Fitting a nanobody to the helices of an isomerase

A protein surface built from helices poses a chemical problem. Its backbone hydrogen bonds are mostly spoken for, so a binder has to work largely with side chains, and at this site greasy, polar and charged ones lie close together. The target is 5-carboxymethyl-2-hydroxymuconate Delta-isomerase from Hyphomicrobiales, and the binder is a 122-residue nanobody.

Target sequence: MPHFVIEYSARSETSPAIDFAVLMEQLGQAAADTGVVKLEDIKLRSIPFESFRLNDGSRSFLHLTVSLLAGRTPQQKAALALTCRATLVSLCPDINAVSVDIRDMDSHAYKKRVAKNRSLLT

Starting nanobody: QVQLQESGGGLVQPGGSLRLSCAASGYTGDVYFSNWVRQAPGEGREWVSGIFSDDGSTYYADSVKGRFTIARDNVKNTLYLLMDSLKSDDTAVYYCARLDIRRRRRKVTMYWGQGTQVTVSS

In silico complex, binder last:
Amino acid sequence: MPHFVIEYSARSETSPAIDFAVLMEQLGQAAADTGVVKLEDIKLRSIPFESFRLNDGSRSFLHLTVSLLAGRTPQQKAALALTCRATLVSLCPDINAVSVDIRDMDSHAYKKRVAKNRSLLT
Amino acid sequence: QVQLQESGGGLVQPGGSLRLSCAASGYTGDVYFSNWVRQAPGEGREWVSGIFSDDGSTYYADSVKGRFTIARDNVKNTLYLLMDSLKSDDTAVYYCARLDIRRRRRKVTMYWGQGTQVTVSS
């Protein structure tokens, strides 16, 4: 069950806003197209940072962490990371620093439950 | 929209060399990430190498690093994989895959070729 967490510099007066609805849709699809993860399993969210510092002089950042159950090969993780970085760089051209990290989750400790929506399905 | 056609596969002895080609036709996006992916009989897909169209940066799976070289010819719109020091473990169908990014339409699409067989045996 992959979790995609986008940490990013909050919009400054000199940068346009990120359209996260489009970004998350395209990022999820690109990731699934690698075959490393299934589209229906992907959960995405973003976290803005109002206060941040980049010591190389960059004015903005976007960092994606992908957490997935252990068992993928280094090659699978590389393909996923490169595909995600390409997508993020291309859809967020005004972000100075873009990075992607792939982390393994412990299969014995990760537990999930998915219930059906209780809102109107009719 | 983009069509990919691989060629250059064949039978070669261990230690030999081959050059694979992937010709792209049709409309392409502003930026793309071109890849070679291989699949041996009864196994999942294994990412091999990638090249990014905007800065030419290259990436290799550890299993092929130092033996394979990815390259592009921008005039012919053709992706290459130069394979040296081939081993029996390199026997697989090799696919060209392209992540095509259209920034104005904010759309990312993965295209796949049909594959070319590489067989390394004495």

Every structure and outcome here is computed, not measured. Numbering runs sequentially along each chain, without an antibody scheme. Each variant is built on, and compared with, the best design so far, called the baseline.

Problem: The binder's Phe52, in the CDR2 loop, rests against the target's Ala86. Is swapping phenylalanine 52 to tyrosine expected to increase affinity?

Solution: Yes, a large increase is expected, and this variant becomes the baseline. Tyr52 contacts the target's Leu82, Arg85 and Ala86 and hydrogen bonds to the Leu82 backbone. Elsewhere, binder Glu46 meets target Gln75, while binder Tyr59 loses its hydrogen bond to Arg85. Tyrosine may sit more comfortably here than phenylalanine, though the new hydrogen bond need not be the cause.

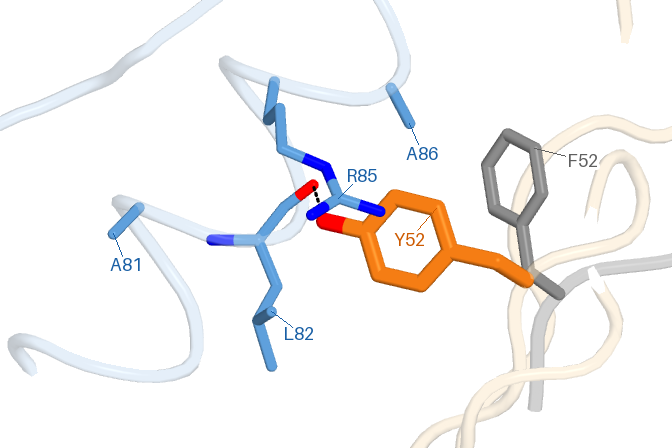
Phenylalanine 52 to tyrosine, with the old side chain gray, the new one orange, and target residues including Leu82, Arg85 and Ala86 blue. Each close-up shows one of several predicted models, with close polar atoms joined by dashes; the text counts only contacts that most of the models share.

Problem: In CDR1, the binder's Phe33 lies against the target's Leu82, Thr83 and Ala86. Where does the phenylalanine 33 to serine variant land relative to the baseline?

Solution: Far below it in the prediction, with no reliable placement of the binder on the target. Small, polar serine probably cannot cover the largely nonpolar patch under the ring.

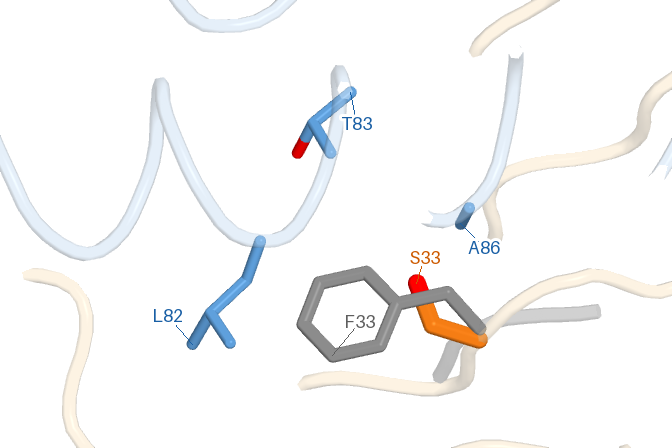
Phenylalanine 33 to serine, laid onto the earlier pose beside target Leu82, Thr83 and Ala86.

Problem: The binder's Tyr32 touches the target's Val89 and Ser90. In CDR3, Arg102 has no steady partner and Lys107 meets target Gln26. Is a variant combining tyrosine 32 to alanine, arginine 102 to aspartate and lysine 107 to arginine an upgrade or a downgrade?

Solution: A predicted upgrade, so all three swaps join the baseline. Ala32 only grazes target Ala86 and Ser90, Asp102 has no steady partner either, and Arg107 stays against Gln26. The binder's Ile101 and Val108 both lose touch with target Leu91. These contacts do not explain the gain, and no single swap can take the credit.

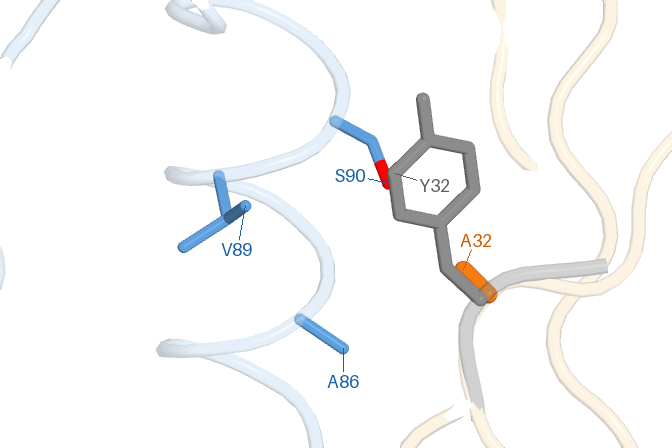
Tyrosine 32 to alanine, with target Ala86, Val89 and Ser90.

Problem: The binder's Met110, in CDR3, spans the target's Asp33, Thr34 and Thr83. Is complex formation favored or disfavored by swapping methionine 110 to isoleucine?

Solution: Disfavored, as modeled. Ile110 keeps only the Asp33 contact, and the binder's framework residue Trp47 loses target Gln75. A shorter, branched side chain probably lacks the reach of flexible methionine.

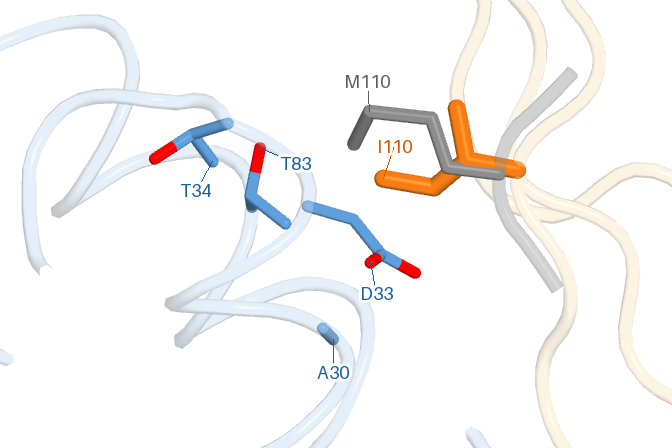
Methionine 110 to isoleucine, with target Ala30, Asp33, Thr34 and Thr83.

Problem: In the current baseline, the binder's Phe33 covers the target's Leu82 and Ala86. What verdict would you give phenylalanine 33 to glutamine?

Solution: Unfavorable; predicted binding goes down. Gln33 reaches both residues, although binder Trp47 loses target Gln75. Glutamine's length may explain why it costs less than serine, while its polar amide is probably a poorer cover for this patch than a ring.

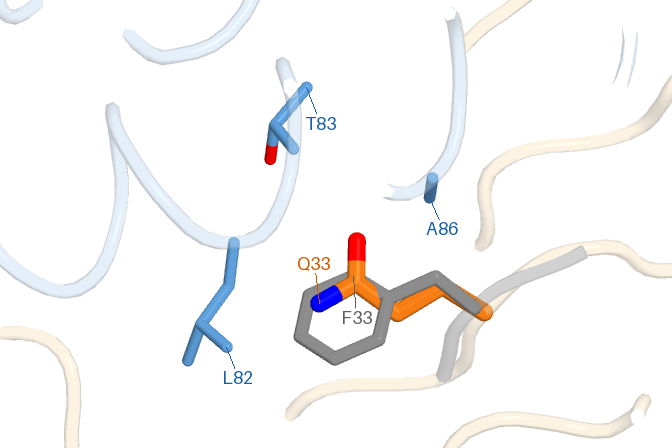
Phenylalanine 33 to glutamine, with target Leu82, Thr83 and Ala86.

Problem: The binder's Tyr52 touches the target's Leu82, Arg85 and Ala86 and hydrogen bonds to the Leu82 backbone. Is swapping tyrosine 52 to aspartate expected to increase affinity?

Solution: No; little change is expected, and the baseline keeps tyrosine. Asp52 trades those contacts for a salt bridge with Arg85. Binder Ile101 also reaches target Leu91, and binder Arg103 hydrogen bonds to the backbone of target Ser90. The gains may offset the losses, or tyrosine's contacts may be worth little.

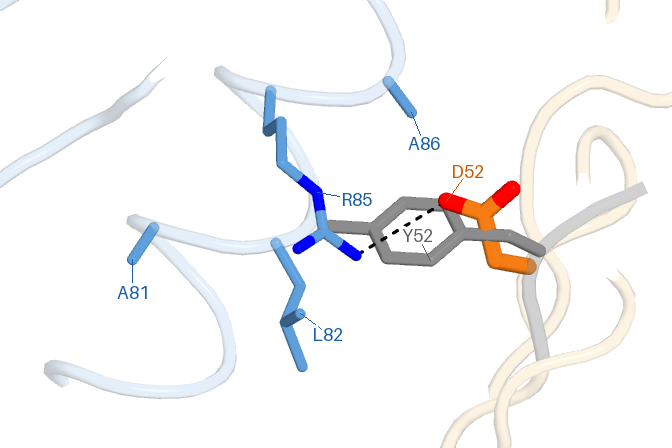
Tyrosine 52 to aspartate, with target Leu82, Arg85 and Ala86.

Problem: The binder's Val108, in CDR3, sits against the target's Thr87 and makes a backbone hydrogen bond to target Gln26. Where does the valine 108 to tyrosine variant land relative to the baseline?

Solution: Far below it, by prediction. The binder adopts a different pose, with Tyr108 against target Ala79, Leu82 and Thr83 and hydrogen bonded to the Thr83 backbone. The ring is probably too large for valine's place, and new contacts in a shifted pose need not repay those lost.

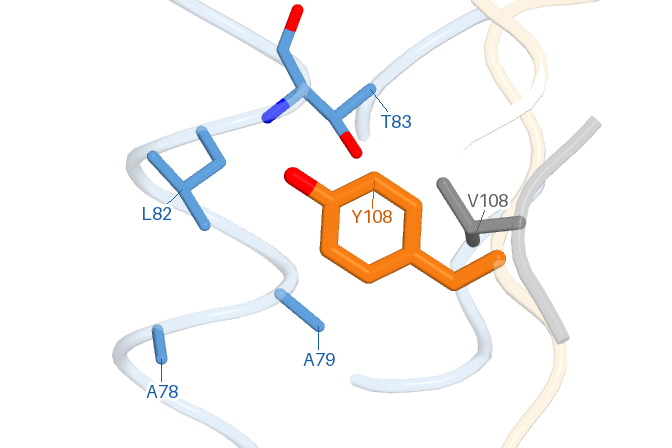
Valine 108 to tyrosine, with the old binder laid onto the new pose near target Ala78, Ala79, Leu82 and Thr83.

Problem: The binder's Tyr52 still lies across the target's Leu82, Arg85 and Ala86, with its hydrogen bond intact. Is tyrosine 52 to glycine an upgrade or a downgrade?

Solution: Neither; it is a predicted sideways move, and the baseline stands. Gly52 makes no lasting contact, while binder Ile101 picks up target Leu91. Since the whole side chain can go, tyrosine's contacts seem to bring little net benefit. Its earlier advantage may have come from relieving a poor fit of phenylalanine.

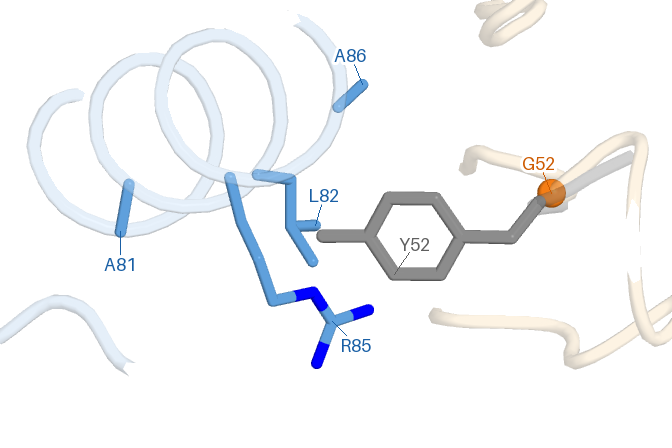
Tyrosine 52 to glycine, with target Leu82, Arg85 and Ala86.

Problem: In CDR2, the binder's Tyr59 leans on the target's Leu82. Is complex formation favored or disfavored by swapping tyrosine 59 to phenylalanine?

Solution: Neither; modeled formation is about the same, so tyrosine stays. Phe59 keeps the Leu82 contact, which suggests that the hydroxyl is dispensable in this baseline.

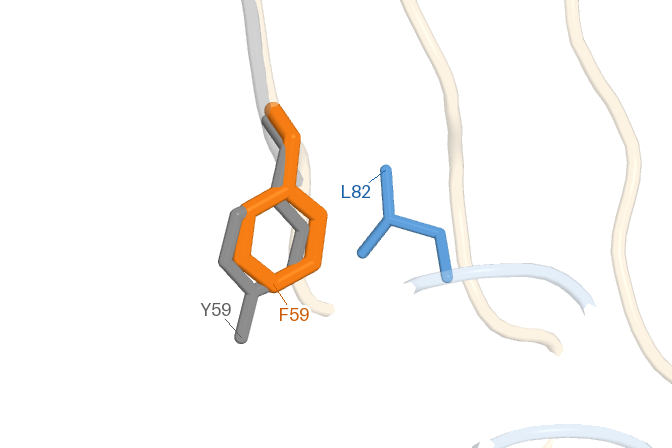
Tyrosine 59 to phenylalanine, with target Leu82.

Problem: Starting from that same contact with the target's Leu82, what verdict would you give swapping the binder's tyrosine 59 to isoleucine?

Solution: Strongly unfavorable; predicted binding falls a long way. Ile59 has no steady hold on the target. Being greasy is apparently not enough, and the position probably needs the reach and flat face of an aromatic ring.

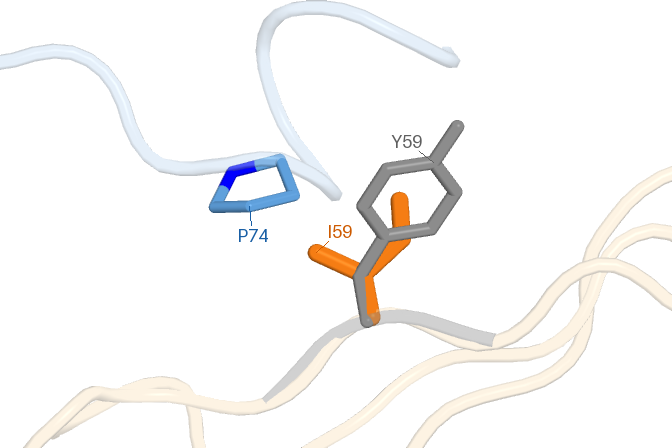
Tyrosine 59 to isoleucine, with the old binder laid onto the new pose near target Pro74.

Problem: The binder's Asp54, in CDR2, forms a salt bridge with the target's Arg85. Is swapping aspartate 54 to glutamine expected to increase affinity?

Solution: No; essentially no change is expected, and aspartate stays. Gln54 finds no stable partner, while binder Phe33 adds a contact with target Thr83. The bridge may be worth little, as is common at surfaces where water competes for both charges.

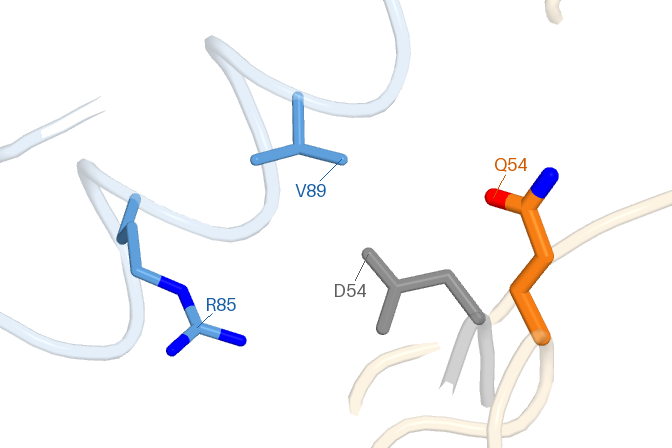
Aspartate 54 to glutamine, with target Arg85 and Val89.

Problem: The binder's Arg106, in CDR3, lies along the target's Asp19 and Val22 and forms a salt bridge with that aspartate. Where does the arginine 106 to asparagine variant land relative to the baseline?

Solution: The prediction puts it far below. The pose changes, and Asn106 instead touches and hydrogen bonds to target Ser90. Arginine probably helps hold the loop in place, but this swap removes length and charge together, so their roles cannot be separated.

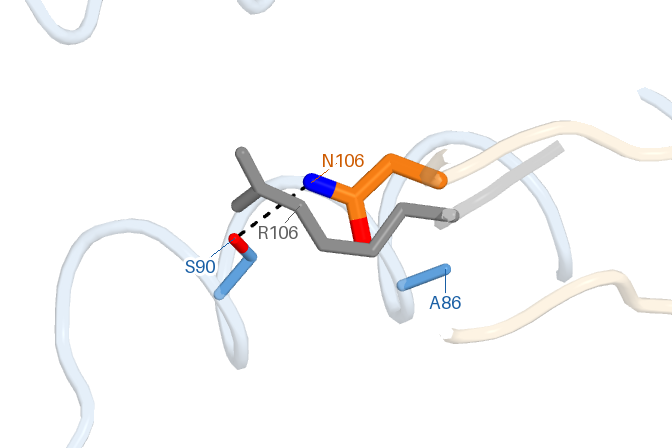
Arginine 106 to asparagine, with the old binder laid onto the new pose near target Ala86 and Ser90.

Problem: In the binder's CDR3, Arg103 brushes target Ser90, Arg107 rests on target Gln26, and Val108 touches target Thr87 and makes a backbone hydrogen bond to Gln26. Is combining arginine 103 to lysine, arginine 107 to proline and valine 108 to isoleucine an upgrade or a downgrade?

Solution: A large predicted downgrade. In an altered pose, Lys103 and Pro107 have no steady contacts and Ile108 meets target Ala79. Proline may distort the loop, or isoleucine may crowd it, but the variant isolates none of the swaps.

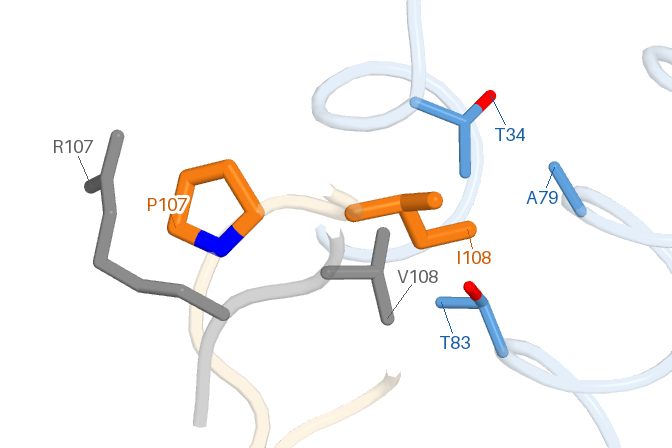
Valine 108 to isoleucine and arginine 107 to proline, with the old binder laid onto the new pose near target Thr34, Ala79 and Thr83.

Problem: Near the start of CDR3, the binder's Leu99 touches the target's Ala86. Is complex formation favored or disfavored by swapping leucine 99 to alanine?

Solution: Heavily disfavored in the prediction, which settles on no trustworthy arrangement of the complex. The Ala86 contact alone hardly explains such a loss. Leucine may also support the neighboring binder loops.

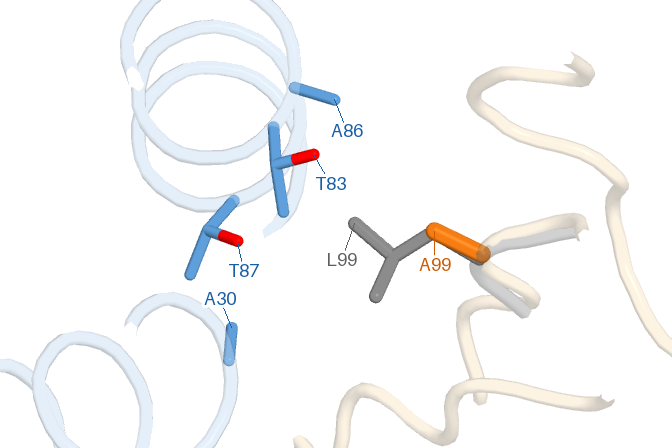
Leucine 99 to alanine, with target Ala30, Thr83, Ala86 and Thr87.

Problem: The binder's Tyr52 contacts the target's Leu82, Arg85 and Ala86, with a hydrogen bond to the Leu82 backbone. What verdict would you give tyrosine 52 to leucine?

Solution: Favorable; predicted binding goes up, and the swap enters the baseline. Leu52 touches the same residues without the hydrogen bond. Binder Phe33 gains target Thr83, and binder Asp54 gains target Val89. Leucine may supply nonpolar packing that glycine and aspartate lack while fitting more easily than either ring.

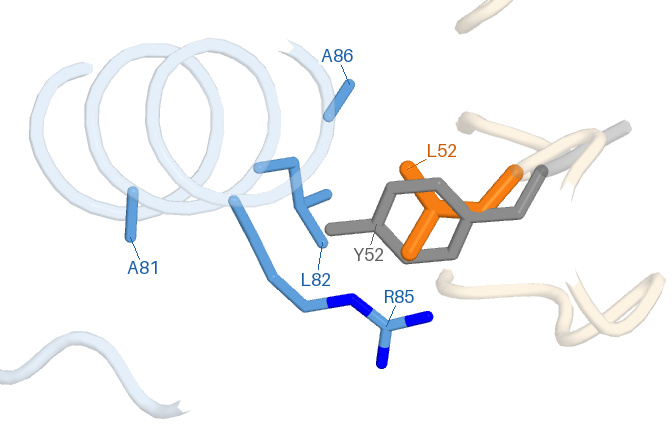
Tyrosine 52 to leucine, with target Leu82, Arg85 and Ala86.

This variant is the best overall, ranking far above the start with a confidently predicted interface. Its net changes are tyrosine 32 to alanine, phenylalanine 52 to leucine, arginine 102 to aspartate and lysine 107 to arginine.

Final nanobody: QVQLQESGGGLVQPGGSLRLSCAASGYTGDVAFSNWVRQAPGEGREWVSGILSDDGSTYYADSVKGRFTIARDNVKNTLYLLMDSLKSDDTAVYYCARLDIDRRRRRVTMYWGQGTQVTVSS

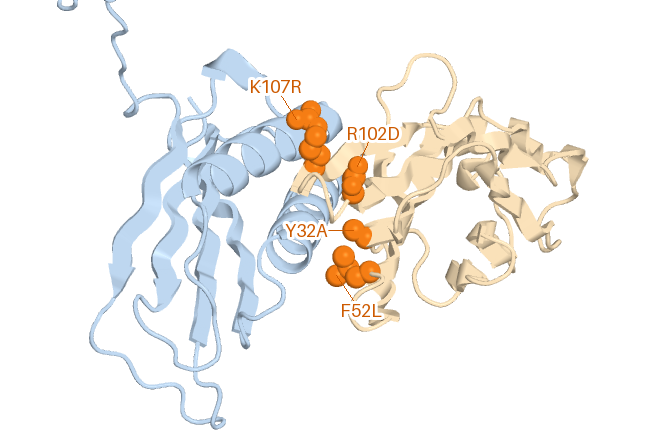
The final complex, with the target pale blue, the binder pale orange and side chains that differ from the start as orange spheres.

The predictions favor a well-fitted nonpolar cover over the target helix around Leu82 and Ala86. On the binder, that means phenylalanine at 33, an aromatic ring at 59 and leucine at 52, with the untested framework residue Trp47 extending the cover toward target Ala78 and Ala79. They also favor keeping binder Leu99, although it is not among the final design's direct contacts.

Along CDR3, they favor a long arginine at 106 beside target Val22, a compact valine at 108 with its backbone hydrogen bond to target Gln26, and a flexible methionine at 110 reaching target Asp33, Thr34 and Thr83. The binder's Asp54 and Asp55 both pair with target Arg85 in the final model, though the charge at 54 appears optional.

The swaps to avoid, by these predictions, put a polar side chain at binder position 33, isoleucine at 59 or 110, a much shorter side chain at 99 or 106, or a bulky ring at 108.